Target, a MarR family transcriptional regulator from Pseudomonadota: MNDKISDPLSVGELPTPAQEGYLVAEQVGHLIRKAHQRHTAIFQQLSCDKQLTPIQFATLCTVIDRGPSSLTDIVKATAIDQATIRGVVNRLKARHLIELVSDKDDQRKVIVCLTAEGREVVANMIPCAKDITEQTLKNLNPTERVALQFLLHKLNE

Starting minibinder: NEDEEERRAELMFRFDMAFEEFLQEYGYNGNFDEEELYDYFADRFDFDDPEVREFYEEMMSELQ

The two are predicted to dock like this:
Amino acid sequence: MNDKISDPLSVGELPTPAQEGYLVAEQVGHLIRKAHQRHTAIFQQLSCDKQLTPIQFATLCTVIDRGPSSLTDIVKATAIDQATIRGVVNRLKARHLIELVSDKDDQRKVIVCLTAEGREVVANMIPCAKDITEQTLKNLNPTERVALQFLLHKLNE
Amino acid sequence: NEDEEERRAELMFRFDMAFEEFLQEYGYNGNFDEEELYDYFADRFDFDDPEVREFYEEMMSELQ
Repeated sequence: MNDKISDPLSVGELPTPAQEGYLVAEQVGHLIRKAHQRHTAIFQQLSCDKQLTPIQFATLCTVIDRGPSSLTDIVKATAIDQATIRGVVNRLKARHLIELVSDKDDQRKVIVCLTAEGREVVANMIPCAKDITEQTLKNLNPTERVALQFLLHKLNE
Repeated sequence: NEDEEERRAELMFRFDMAFEEFLQEYGYNGNFDEEELYDYFADRFDFDDPEVREFYEEMMSELQ
């Protein structure tokens, strides 16, 4: 019998995350990452354009809906960071789906416009994008789908 | 040839997904470090594959 006060955290007695009530499988960040990976895999399987990424498609849709757009406009509309949007725009330009026009008064201001080819890619993708959405959400009934969209919007407020 | 085109497109998809992931994690001030990009890709793609090297070189030339 040792009359010294025991150290609550000694070697070999450090609490595990589960012992502290942190269950990884139940964490929202983990669940969101799994859902994102599921959506990406389905997108790749069902896409009409096998090269096009979800961010590339979202960027094309954003520009077609808004008309000619600066990189800042696209960042704001998509909530995707500027480094990623710049990279995506360069990849879309390389495929000739967009073209870039520089502002002569501000060389840092780049205006993104869809080409005719870019508009056609978007138009052809829409039926496939609807199939991608349906497959992604197939385990949810209509009420759950509405609730999911509502909660995701609320989460990002 | 259609199967080969689809396989090539799927490789380009994986390439562009990796590039977007890199930029989200390692991009800064609207930019990135080319040496970090190379290391990121070398860890994820087989650079002994000449098609992988071709895609990487094309991507880098477009970013110049």

All structures and binding effects here were computed with a model, and none was measured.

## Mutant 1

Changing the binder's phenylalanine 13 to asparagine and aspartate 16 to serine, both in helix 1, was predicted to be very harmful. In the starting design, the first template, Phe13 lay against target Thr40, Phe43, Gln44 and the stretch from Gln51 to Pro54. Asp16 made a hydrogen bond to target Gln56 and a salt bridge to Arg91. The mutant could not be placed reliably, perhaps for want of the ring, the charge or both.

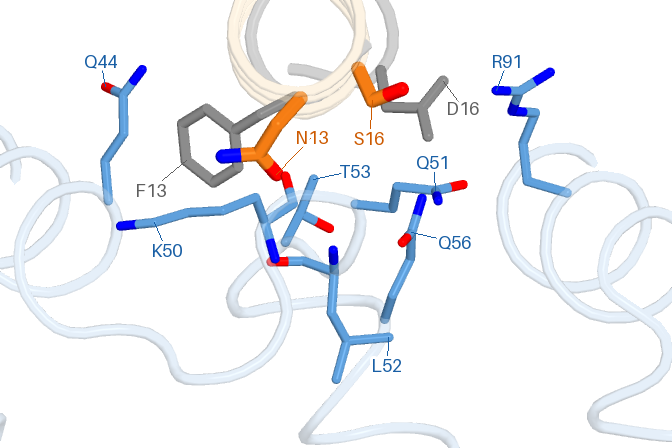
Phenylalanine 13 to asparagine and aspartate 16 to serine near target Gln51, Thr53, Gln56 and Arg91, with old side chains gray, new ones orange and target residues blue. Dashes in these pictures mark polar contacts in a single prediction; only those that persist from model to model count as bonds in the text.

## Mutant 2

With glutamate 6 to tryptophan and phenylalanine 13 to threonine, computed binding went down sharply, and no dependable complex emerged. Glu6, early in helix 1, had only grazed target Lys50. The likelier cause was that a small threonine could not cover the surface under Phe13, though the edits were not separated.

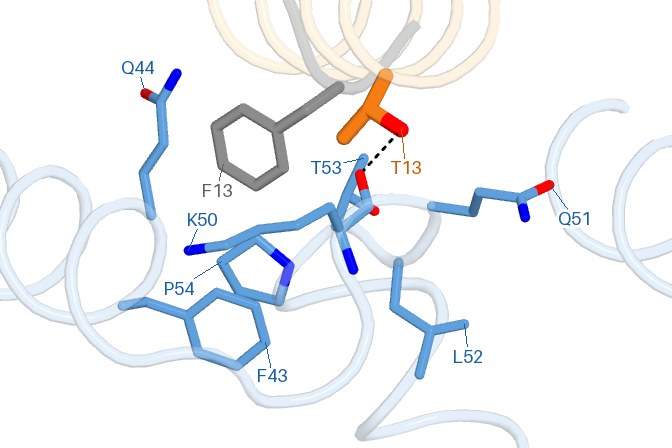
Phenylalanine 13 to threonine beside target Phe43, Gln44 and Lys50 through Pro54.

## Mutant 3

Phenylalanine 19 to histidine, glutamate 20 to tyrosine, glutamine 24 to tyrosine and methionine 59 to aspartate were together predicted to be very harmful. In helix 1, Phe19 had rested on target Gly87 and Arg91, while Gln24 met Thr84. Glu20 had hydrogen-bonded to target Thr53 and touched Ile55 and Val88. Met59, in helix 3, had leaned on target Arg91. With so much altered and the mutant's position uncertain, no single edit could be blamed.

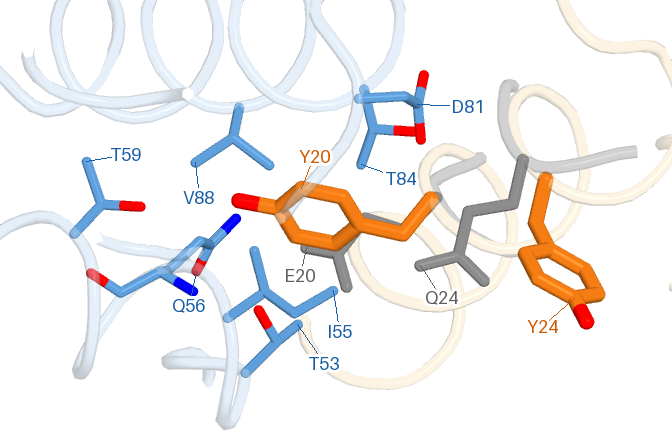
Glutamate 20 and glutamine 24 to tyrosine, laid onto the template's pose near target Thr53, Ile55, Thr84 and Val88.

## Mutant 4

Glutamate 20 to aspartate alone sent computed binding far down, leaving no trustworthy placement. Aspartate keeps the charge but is one methylene shorter. This suggested that the binder needed glutamate's length to bond with target Thr53 while lying against Ile55 and Val88.

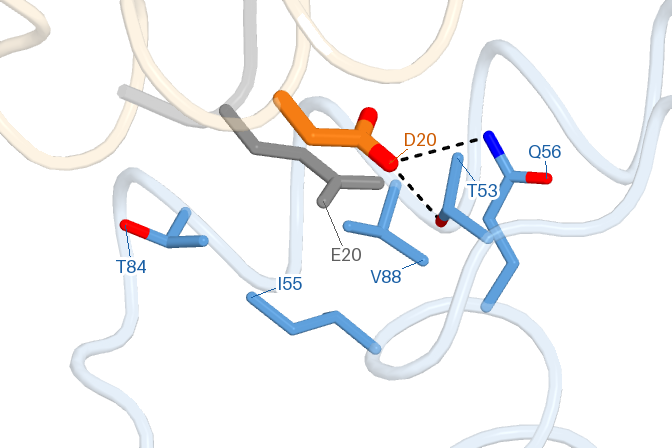
Glutamate 20 to aspartate near target Thr53, Ile55 and Val88.

## Mutant 5

Phenylalanine 19 to alanine with glutamate 62 to proline was predicted to do great harm, and the complex became uncertain. Alanine removed the ring that had covered target Gly87 and Arg91. Proline removed an acid that had paired with target Arg91 and touched Ala94, and it may also have distorted helix 3.

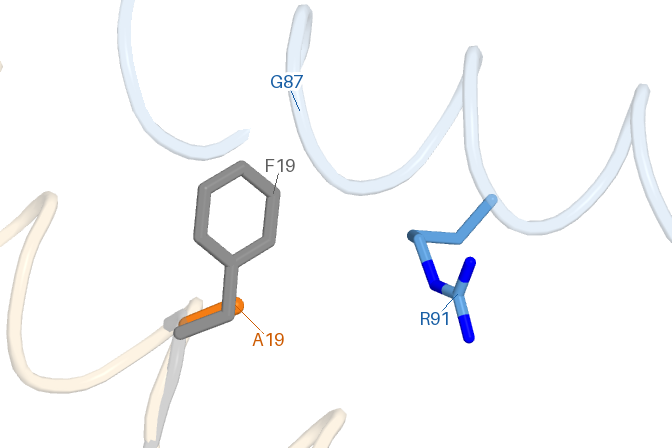
Phenylalanine 19 to alanine, laid onto the template's pose beside target Gly87 and Arg91.

## Mutant 6

Computed binding went up with glutamate 25 to glutamine and glycine 27 to alanine. Position 25, in helix 1, had no lasting target contact in either form, and loop position 27 only brushed target Ala83 before and after. Elsewhere, binder Phe13 lost target Thr40, Leu23 lost Ala83, and Gln24 lost its backbone hydrogen bond to Thr84, so contacts did not explain the gain. This mutant became the template.

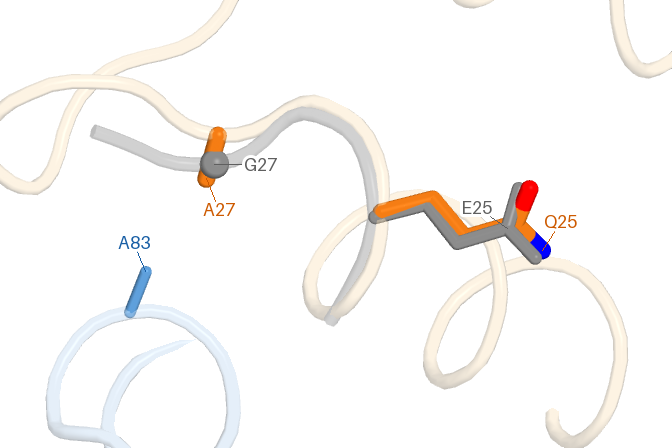
Glycine 27 to alanine and glutamate 25 to glutamine, with target Ala83.

## Mutant 7

The binder's phenylalanine 55 to alanine was predicted to be helpful. Neither side chain at this helix 3 position made steady contact with the target. Any benefit was presumably indirect, perhaps through how the binder's helices settled together. The edit was carried into the template.

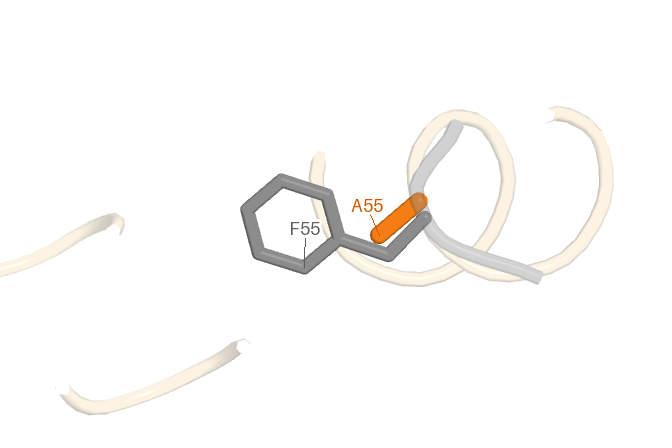
Phenylalanine 55 to alanine, with no target residue near enough to draw.

## Mutant 8

Glutamate 10 to phenylalanine, aspartate 16 to glutamate, glutamine 24 to aspartate and leucine 63 to isoleucine drove computed binding steeply down. In the template, Glu10 of helix 1 skimmed target Gln44 and Lys50, Leu63 of helix 3 skimmed Asn90, and Gln24 rested on Thr84. Lengthening Asp16 may have upset its bonds to target Gln56 and Arg91, but the edits came together and gave no reliable complex to inspect.

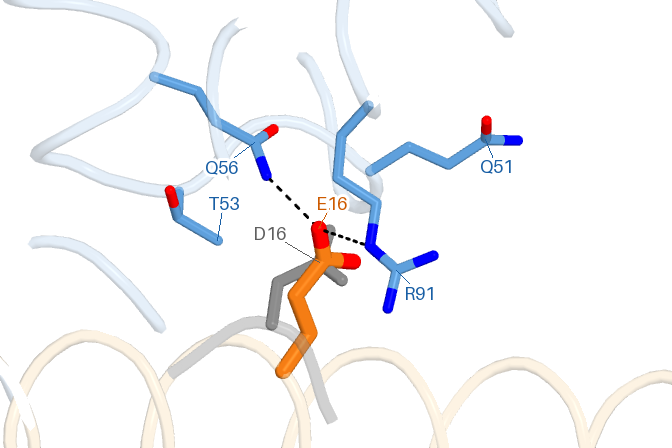
Aspartate 16 to glutamate near target Gln56 and Arg91.

## Mutant 9

Glutamate 6 to aspartate with glutamate 20 to aspartate was predicted to be very harmful. Position 6 lost its faint contact with target Lys50. Asp20 still hydrogen-bonded to target Thr53 and touched Ile55, but it no longer nestled against Thr53 or reached Val88. A new hydrogen bond from binder Asp16 to target Gln51 did not compensate. As in mutant 4, length at position 20 seemed to matter.

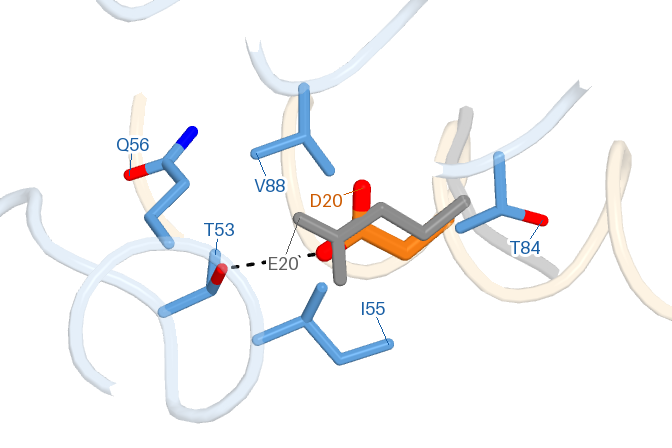
Glutamate 20 to aspartate among target Thr53, Ile55, Gln56 and Val88.

## Mutant 10

Tyrosine 28 to aspartate was predicted to be harmless, with no clear gain. This loop position stayed off the target in both forms. Binder Asp16 gained a hydrogen bond to target Gln51 and Leu23 regained Ala83, while Gly30 lost its backbone hydrogen bond to Arg86. The template was kept.

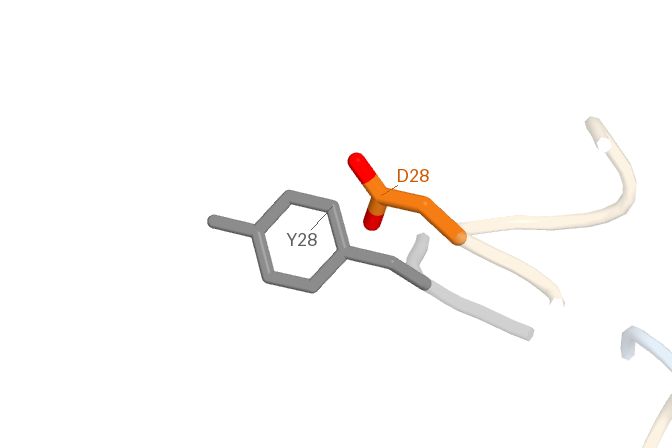
Tyrosine 28 to aspartate, with no target residue within drawing distance.

## Mutant 11

Methionine 12 to leucine, asparagine 29 to glycine, aspartate 48 to asparagine and glutamate 62 to aspartate raised computed binding. Leu12, in helix 1, lay against target Gln51 as methionine had, and loop positions 29 and 48 remained out of contact. Asp62 kept the salt bridge to target Arg91 and the contact with Ala94, and added a backbone hydrogen bond to Asn90. That bond may have contributed, but no edit was tested alone. All four entered the template.

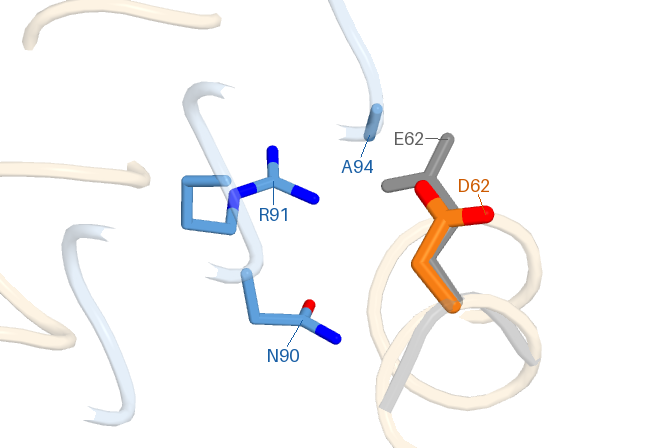
Glutamate 62 to aspartate beside target Asn90, Arg91 and Ala94.

## Mutant 12

Phenylalanine 13 to proline brought a large fall in computed binding. The ring's broad footprint shrank to target Lys50 and Gln51. Binder Ala9, Leu12 and Leu63 also lost their respective contacts with target Lys50, Gln51 and Asn90. Proline probably both vacated the site and disturbed helix 1.

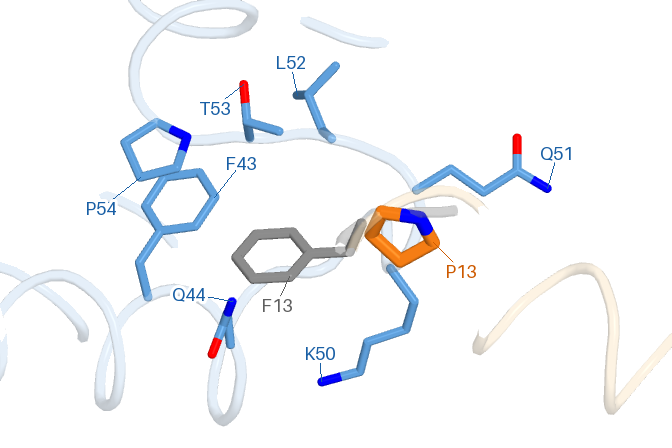
Phenylalanine 13 to proline near target Phe43, Gln44, Lys50 and Gln51.

## Mutant 13

Phenylalanine 13 to tyrosine left computed binding about level. Tyrosine kept target Gln44 and Gln51 through Pro54, although it gave up Thr40 and Phe43. An aromatic ring over that stretch appeared to be enough, and the added hydroxyl offered no evident advantage. The template retained phenylalanine.

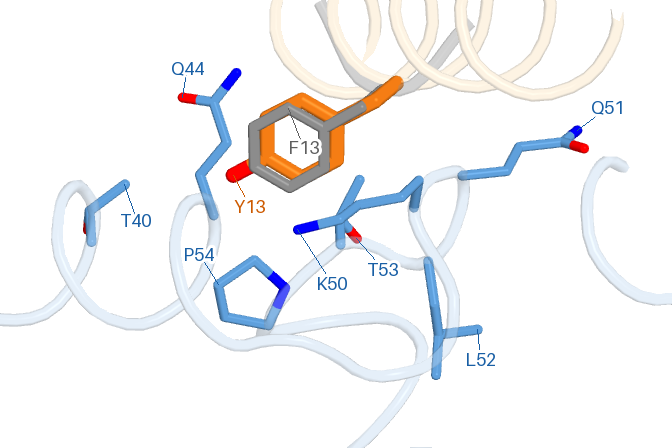
Phenylalanine 13 to tyrosine beside target Thr40, Gln44 and Gln51 through Pro54.

## Mutant 14

Glutamate 10 to lysine, phenylalanine 13 to valine, glutamate 20 to asparagine and leucine 23 to phenylalanine were predicted to be severely harmful. No credible complex was found. Lys10 put a positive charge near target Lys50, and Phe23 added bulk where helix 1 met target Thr84. Given the earlier mutants, losing the Phe13 ring or shortening Glu20 might each have sufficed.

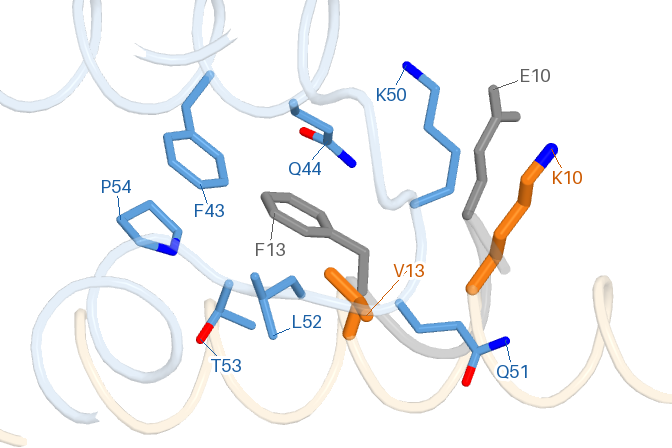
Phenylalanine 13 to valine and glutamate 10 to lysine near target Gln44 and Lys50 through Pro54.

## Mutant 15

Computed binding went down with leucine 12 to threonine and glycine 30 to serine. Thr12 still touched target Gln51. In the loop, where Gly30 had only brushed target Ala83 and Arg86, Ser30 made a backbone hydrogen bond to Arg86. However, binder Phe19 lost target Arg91 and Leu63 lost Asn90, which may have outweighed the new bond. Neither edit was kept.

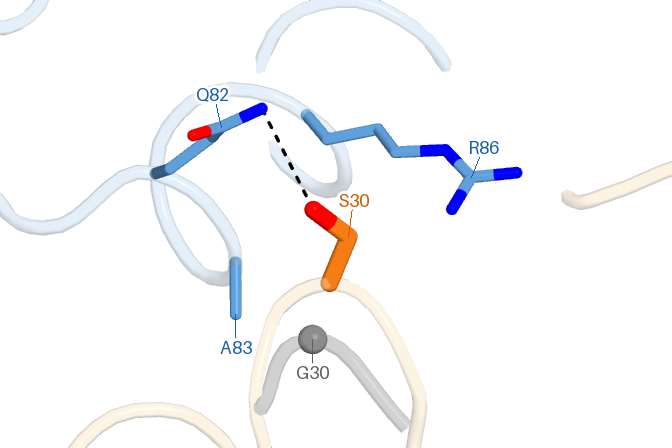
Glycine 30 to serine near target Ala83 and Arg86.

## Mutant 16

Aspartate 62 to isoleucine with leucine 63 to methionine was predicted to be harmful. Ile62 sat against target Asn90, Arg91 and Ala94, but the salt bridge and backbone hydrogen bond were gone. Met63 lost target Asn90, while binder Ala27 picked up Asp81. Nonpolar contact seemed a poor substitute for an acid here, though either edit could have been responsible.

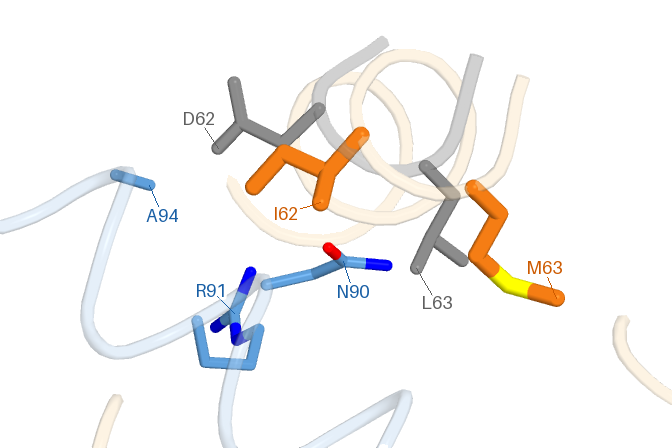
Aspartate 62 to isoleucine and leucine 63 to methionine beside target Asn90, Arg91 and Ala94.

## Mutant 17

Alanine 9 to tyrosine lowered computed binding greatly. The helix 1 alanine had fitted against target Lys50 and Gln51, whereas tyrosine touched only Lys50. Farther away, binder Phe19 lost target Arg91 and Leu63 lost Asn90, suggesting that the bulky ring shifted the whole binder.

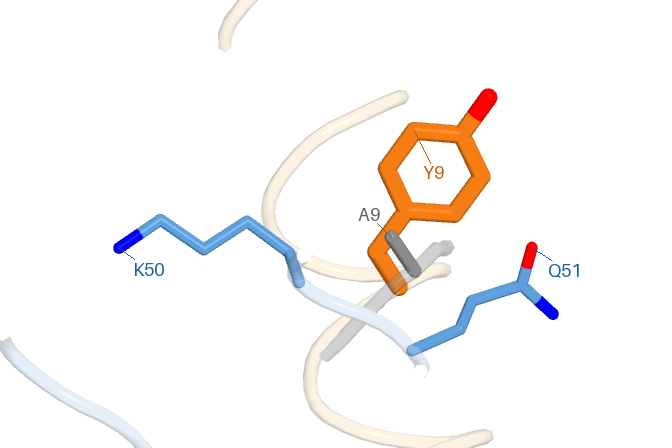
Alanine 9 to tyrosine beside target Lys50 and Gln51.

## Mutant 18

Aspartate 16 to tryptophan was predicted to be very harmful. Tryptophan lay against target Arg91 but lost both the salt bridge and the hydrogen bond to Gln56. Binder Phe19 came away from target Gly87 and Arg91, and Gln24 from Thr84. Binder Glu58 formed a new salt bridge to target Arg91 without making up the loss. This polar site apparently suited a compact acid better than a large ring.

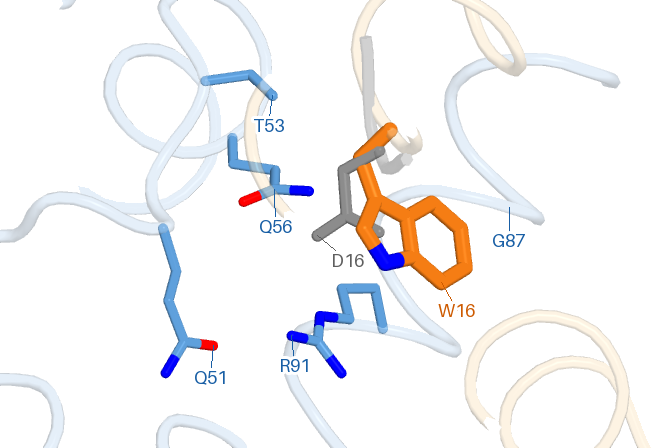
Aspartate 16 to tryptophan near target Gln56, Gly87 and Arg91.

## The final design

Mutant 11, which also carried the edits of mutants 6 and 7, was the best overall. Its complex was modelled with confidence, and its computed binding was far above that of the starting design.

Final sequence: NEDEEERRAELLFRFDMAFEEFLQQYAYGGNFDEEELYDYFADRFDFNDPEVREAYEEMMSDLQ

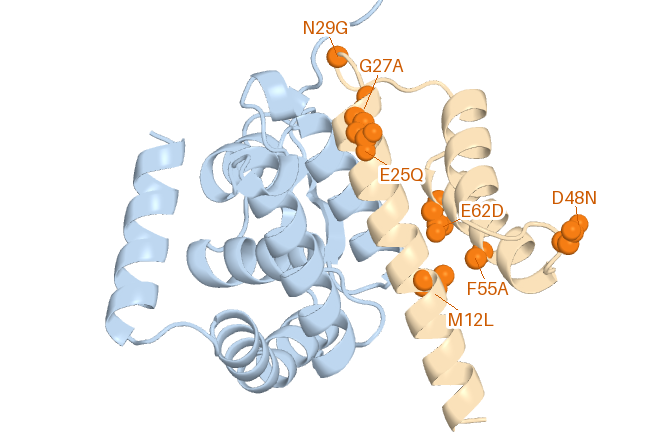
The final complex, with the target pale blue, the binder pale orange and side chains that differ from the start as orange spheres.

## What the target wants

The predictions favored an interface carried by three positions on the binder's helix 1. Position 13 needed an aromatic ring, phenylalanine or tyrosine, over target Gln44 and Gln51 through Pro54. Position 16 did best as aspartate, linking target Gln56 and Arg91. Position 20 needed the reach of glutamate to bond with target Thr53 while touching Ile55 and Val88.

Around these, the predictions favored a small residue at binder position 9. With less certainty, because they were changed only alongside other edits, they also favored Phe19 over target Gly87 and Arg91, an acid at 62 paired with Arg91, and Leu63 against Asn90. Some gains came from edits with little or no target contact, most clearly alanine at binder position 55.

The predictions argued against proline or small side chains at 13, bulky rings at 9 or 16, and shortening the acid at 20, even with its charge intact.